User: I want to learn what makes a small protein bind a particular target well. The target is nicotinate-nucleotide adenylyltransferase from unclassified Mangrovimonas, possibly just one domain of it.
Target sequence: MLRIIIKINHSIKKRTIMKKIIIGLMFIGLASQTYGQFDVGLHGIHLAPVEIKTINLNYAKKVIDRNAAIGIINLQKEVANFNLIASELYDEESKVFPLKFEYRHGKIFATFNQDGIILKSFEKFKDIALPSVVLNTVKKLYPNWSLRKTSYEVSYQLEEDVERIYYVQIVKDKQKKIISLDTSGREL
The binder is a 92-residue minibinder, and this starting design is the first baseline.
Starting design: SLTPALSDEADDAVFDALEDAVAADPSLVDYRFVIKVEDENGNLIIASETGKEFSPAGPAEFDGTEKKVTIPLKDDDGNPAKLTITFKKADD
What does the site look like?

Reply: It is mostly strands, rich in lysine (K100, K107, K124, K126, K149), with greasy patches around F109, F122, P98 and V96. The binder's helix 1 lines up acids against those lysines: D8 with K126, D11 with K124 and K126, D12 with K107, D16 with K100. Between them, F15 sits among K100, K107, F109, F122 and K124. Helix 2 places V29 against V96, T111 and L119, and strand 1 brings F33 and I35 to F122, with R32 paired to E160. Bear in mind that a structure prediction model produced both the structures and the binding outcomes we discuss; none of it was measured.

User: Start with strand 1. What does I35V do?

Reply: It is predicted to weaken binding. In the baseline, I35 rests against the target's F122. V35 has no reliably placed contacts in the model. Valine is just as nonpolar but smaller, so it probably covers less of that aromatic ring. The baseline stays as it was.

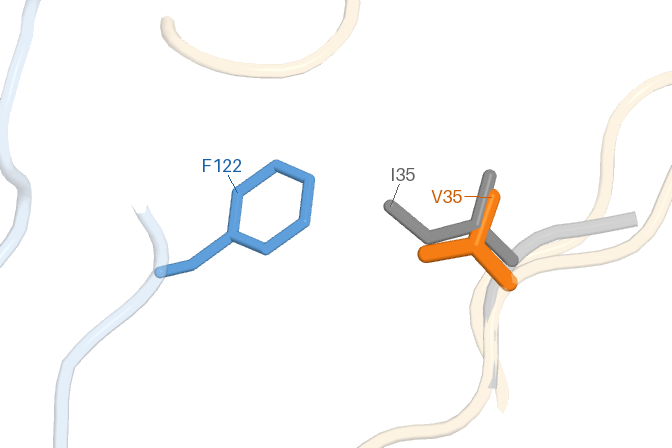
Close-up of I35V beside target residue F122, with the old side chain in gray, the new one in orange and the target in blue. These views use one predicted model apiece and draw its polar contacts as dashes; the text counts only contacts that most of the models share.

User: Next, a candidate with four mutations: S1D, F15W, E19F and E53S.

Reply: Computed binding goes down by a large margin. The baseline has F15 deep in the lysine and phenylalanine cluster, E19 against F109, E53 in a salt bridge with K149, and S1 just reaching Y167. None of the four replacements settles into a dependable position. E53S removes a negative charge facing a lysine, which may contribute, but the mutations came together and none can be blamed alone. The starting design remains the baseline.

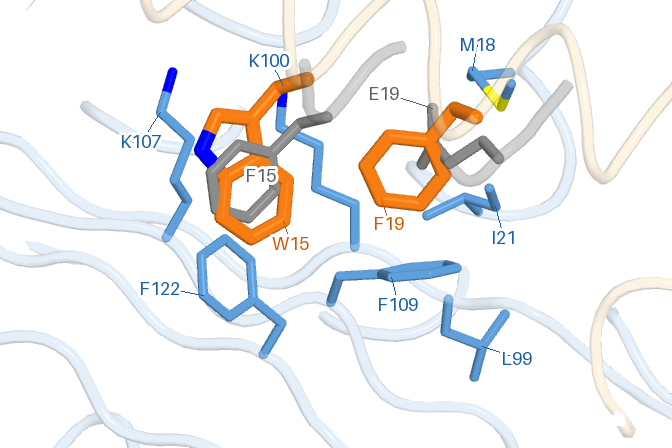
Close-up of F15W and E19F with target residues M18, I21, L99, K100, K107, F109 and F122.

User: What about P4L, in the loop before helix 1?

Reply: This one is predicted to improve binding, so L4 joins the baseline. P4 has no steady contact with the target, and L4 only comes near K124. Elsewhere, E19 now also meets P98, while L18 lets go of F122 and keeps F109. These small shifts don't really explain the gain. Leucine does offer more flexible nonpolar surface than proline, but that is only a possible reason.

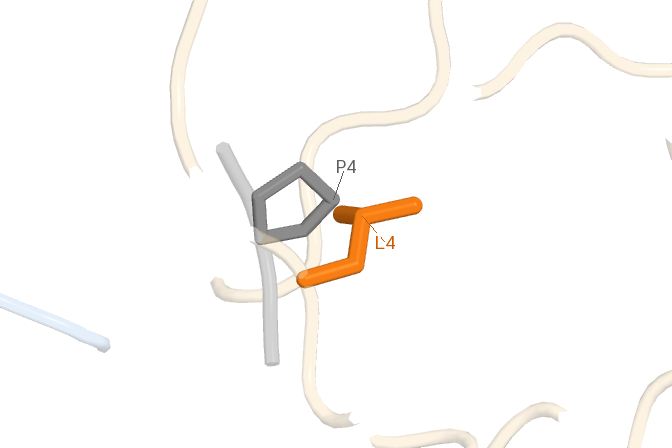
Close-up of P4L, where no target residue is close enough to be drawn.

User: On that new baseline, try F15W, V29E, F33I and S48F.

Reply: Together they are expected to hurt. F15 loses its place among the lysines and phenylalanines, V29 its place against V96, T111 and L119, F33 its contact with F122, and S48 its contact with K177 and I178. The model gives no trustworthy position for any of the new side chains. V29E puts a charge where the neighbors are mostly nonpolar, a plausible part of the problem, though not an isolated one. The P4L design stays the baseline.

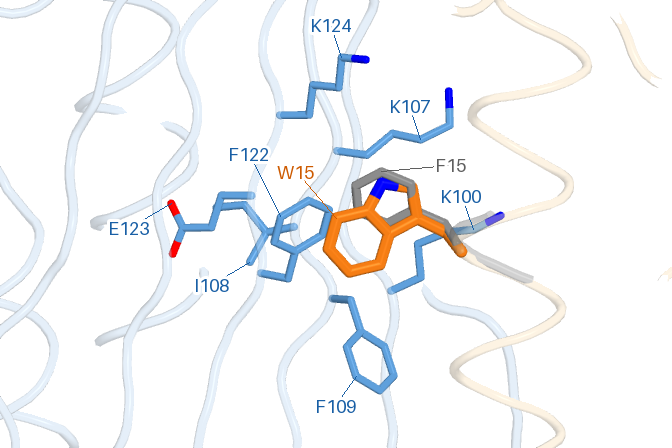
Close-up of F15W laid onto the baseline's pose, with target residues K100, K107, I108, F109, F122, E123 and K124.

User: And E9D, F15W, V29P and Y31L?

Reply: Strongly deleterious, by prediction. E9 has no steady contact to lose, but F15 and V29 both do, and the backbone of Y31 hydrogen-bonds to K120. None of this can be read with confidence in the variant. V29P sits in helix 2, and proline tends to disturb helices, so that may matter; F15W is again present, so the cause stays open. The baseline does not move.

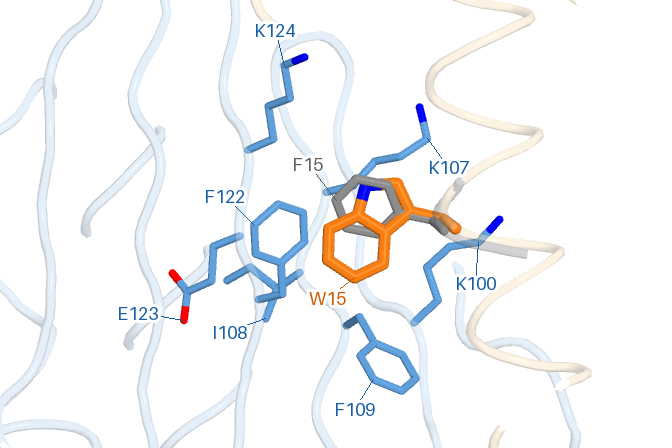
Close-up of F15W laid onto the baseline's pose, with target residues K100, K107, I108, F109, F122, E123 and K124.

User: Position 15 keeps appearing in mixtures. What if F15M is the only mutation?

Reply: Alone, it is predicted to impair binding severely. F15 touches K100, K107, F109, F122 and K124, and M15 finds no reliable place there. Methionine is nonpolar too, so greasiness alone seems insufficient; the likely missing feature is phenylalanine's aromatic ring. This is the clearest evidence yet that position 15 is sensitive. F15 stays in the baseline.

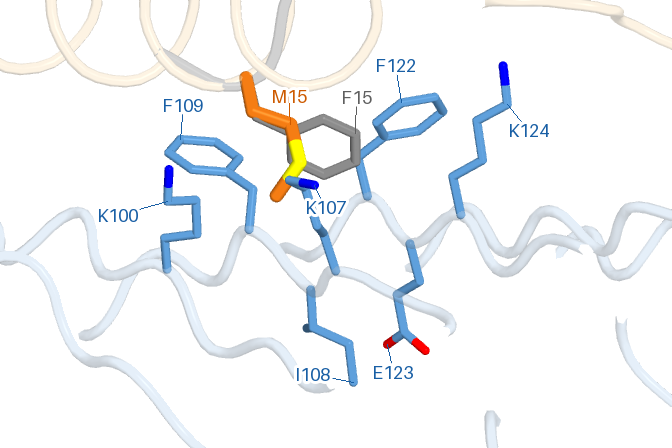
Close-up of F15M laid onto the baseline's pose, with target residues K100, K107, I108, F109, F122, E123 and K124.

User: Now a spread of changes: L18P, P26E, Y31L and A47Y.

Reply: Computed binding falls a long way. In the baseline, L18 lies against F109, P26 against V96, and A47 just grazes I178, while Y31's backbone bonds to K120. The replacements have no dependable contacts. P26E swaps a nonpolar residue for a charged one beside a valine, which looks unfavorable, but the four effects can't be separated. The baseline is unchanged.

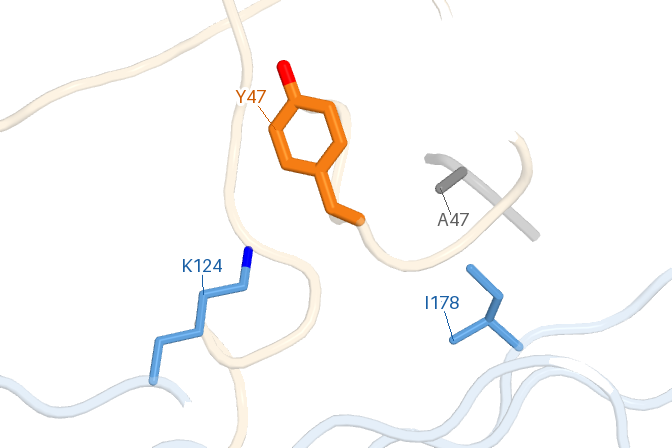
Close-up of A47Y laid onto the baseline's pose, with target residues K124 and I178.

User: Another group of four: A5D, E19P, V34T and S48N.

Reply: The model expects this to help a great deal, and all four mutations enter the baseline. A5 touches nothing steadily, whereas D5 forms a salt bridge with K149. P19 keeps E19's contacts with P98 and F109. Position 34 has no steady contact before or after, and N48 gives up S48's contact with K177 and I178. S1 now meets Y167, and F15 also reaches E123. The new opposite-charge pair at D5 is the most readable gain, but the credit belongs to the set.

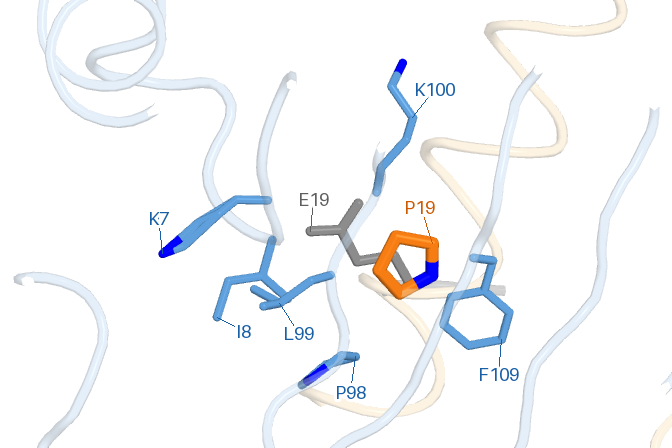
Close-up of E19P with target residues K7, I8, P98, L99, K100 and F109.

User: With that baseline, what does I46P do in its loop?

Reply: It is predicted to be neutral. Neither I46 nor P46 has a steady contact with the target, which fits the flat result. D16 does pick up a salt bridge with K7, yet this brings no visible overall benefit. I46 is kept.

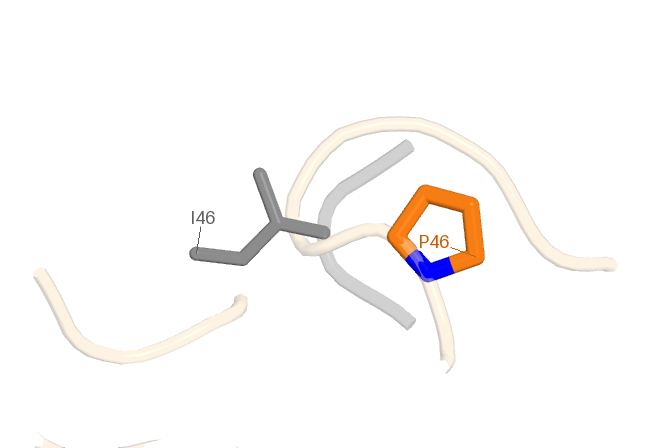
Close-up of I46P, where no target residue is close enough to be drawn.

User: Then L2I, P19A, A23P and F33L together?

Reply: That combination is predicted to weaken binding drastically. L2 covers F122 and K124 while its backbone hydrogen-bonds to E153; P19 meets P98 and F109; A23 lies near P98; F33 meets F122. No replacement has a position worth trusting. F33L gives up an aromatic ring beside F122, one possible cost among several. The baseline holds.

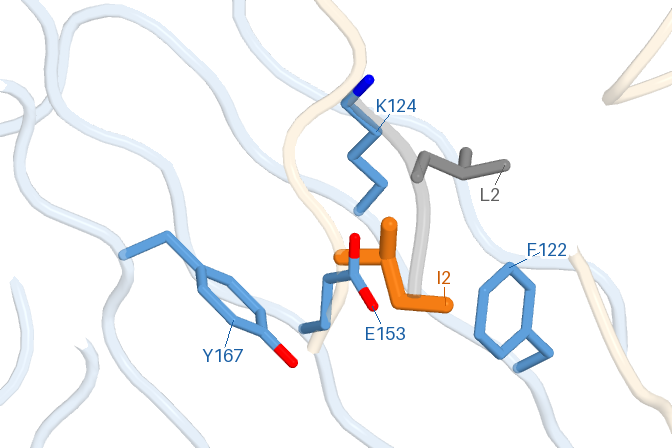
Close-up of L2I laid onto the baseline's pose, with target residues F122, K124, E153 and Y167.

User: How about L2I again, with D5E, R32L and E49Q?

Reply: Again, a large predicted loss. D5 pairs with K149 and R32 with E160, while E49 has no steady contact. In the variant, none of these positions can be read reliably. R32L removes the positive charge facing E160, a reasonable suspect, though L2I and the others changed too. The baseline keeps all four original residues.

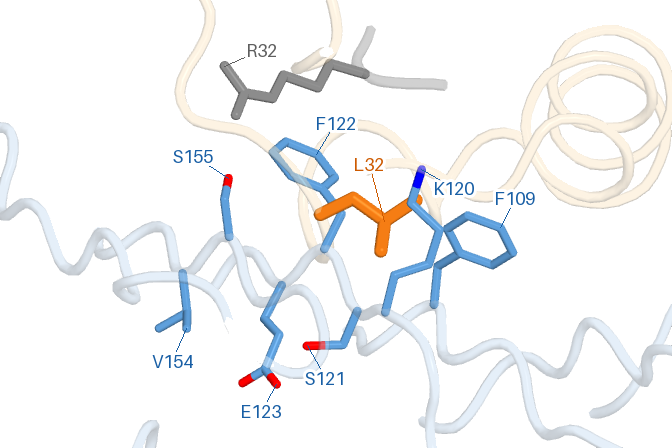
Close-up of R32L laid onto the baseline's pose, with target residues F109, K120, S121, F122, E123, V154 and S155.

User: K88E reverses a charge on strand 5. Does that matter?

Reply: Computed binding stays about level. Position 88 has no steady contact either way. The surprise is elsewhere: L2 loses K124 and its backbone bond to E153, D5 loses K149, and L4 gains Y167. The contacts don't explain why the total barely changes, and they warn against reading too much into any single one. K88 stays.

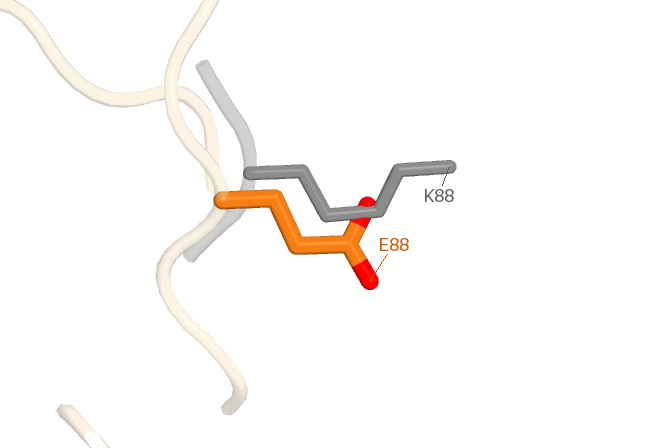
Close-up of K88E, where no target residue is close enough to be drawn.

User: Next, S1N, L2D, F15Q and L18I.

Reply: This is predicted to be highly deleterious. The baseline has S1 at Y167, L2 at F122 and K124, L18 at F109, and F15 in its cluster; all four replacements lack a clear placement. F15Q trades an aromatic side chain for a polar one between F109 and F122, which probably suits them poorly. It is consistent with F15M, but not isolated here. The baseline stands.

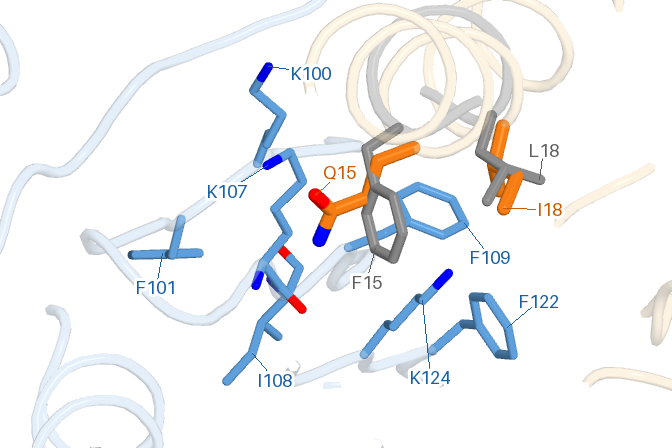
Close-up of F15Q and L18I laid onto the baseline's pose, with target residues K100, F101, K107, I108, F109, F122 and K124.

User: And S1D, L2M, D11N and I35F?

Reply: Binding is expected to suffer badly, even though many contacts survive. M2 retains L2's contacts, F35 still meets F122, and D1 only skims E153 and Y167. D11, however, had salt bridges with K124 and K126, and N11 keeps just a hydrogen bond to K124. Losing that negative charge among lysines is the most legible change, though not a proven cause. F15 also loses E123. Nothing is carried forward.

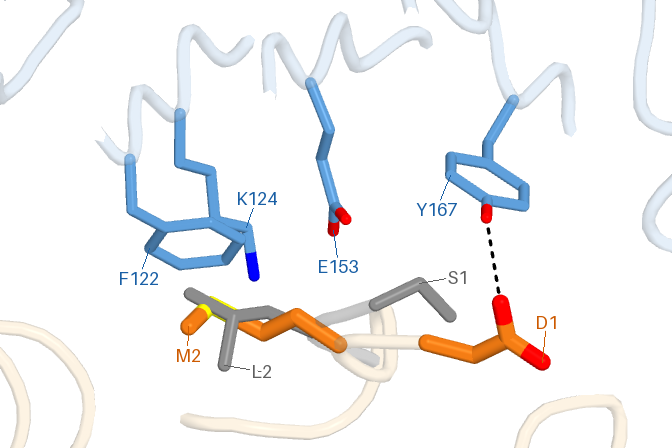
Close-up of L2M and S1D with target residues F122, K124, E153 and Y167.

User: What about L6Q, on its own?

Reply: It is predicted to weaken binding. The backbone of residue 6 still hydrogen-bonds to K126, so that link is not what changes. L4 gains T150 and V168, and R32 gains Q157, but D5 loses K149 and P26 loses V96. Perhaps a polar side chain simply suits this spot less than leucine; the contacts leave that uncertain. L6 remains in the baseline.

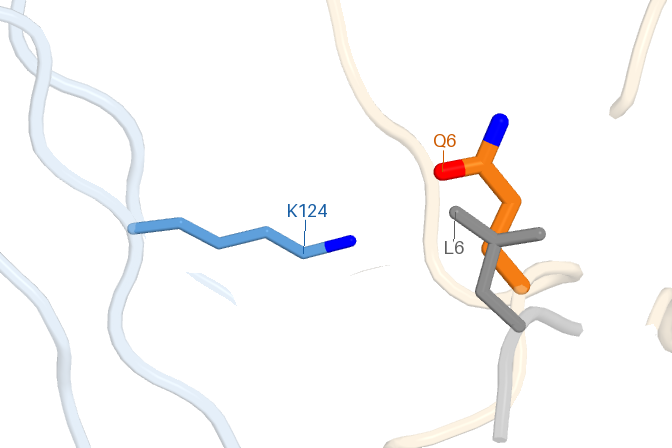
Close-up of L6Q with target residue K124.

User: So which design comes out on top?

Reply: The one combining P4L with A5D, E19P, V34T and S48N. Its binding is predicted to be far stronger than the starting design's, though whether it binds in reality is unknown.
Final design: SLTLDLSDEADDAVFDALPDAVAADPSLVDYRFTIKVEDENGNLIIANETGKEFSPAGPAEFDGTEKKVTIPLKDDDGNPAKLTITFKKADD

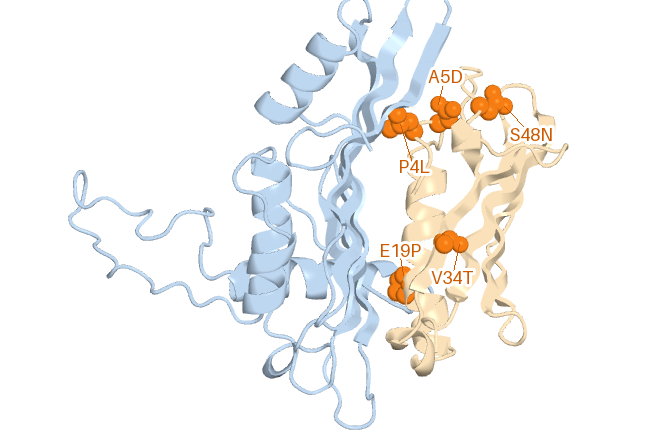
The whole final complex, with the target in pale blue, the binder in pale orange and the side chains that differ from the start as orange spheres.

User: What should I remember about what this target wants from a binder?

Reply: The predictions favor an acidic helix 1 with an aromatic at its center. D8, D11, D12 and D16 answer the target's lysines, so keep negative charge there; only D11 was tested, within a group. F15 is the firmest lesson: methionine alone is predicted to be very costly, and every mixture with tryptophan or glutamine there also loses.

Around it, the predictions favor nonpolar side chains: L18, P19 and V22 toward F109 and P98, P26 and V29 toward V96, and F33 and I35 toward F122. Of these, only I35 was tested singly, and valine there looks too small. In the first loop, leucine is favored over proline at position 4 and over glutamine at position 6. L2 also looks worth keeping, though its replacements were never isolated.

For charge, R32 suits E160, and D5 or E53 can answer K149. D5 arrived in a helpful group, but its contact also vanished in a candidate with level binding, so its own value is unsettled. Positions 46 and 88 seem tolerant. Above all, avoid replacing F15, stripping acids from the lysine-facing helix, or putting charge into the greasy patches.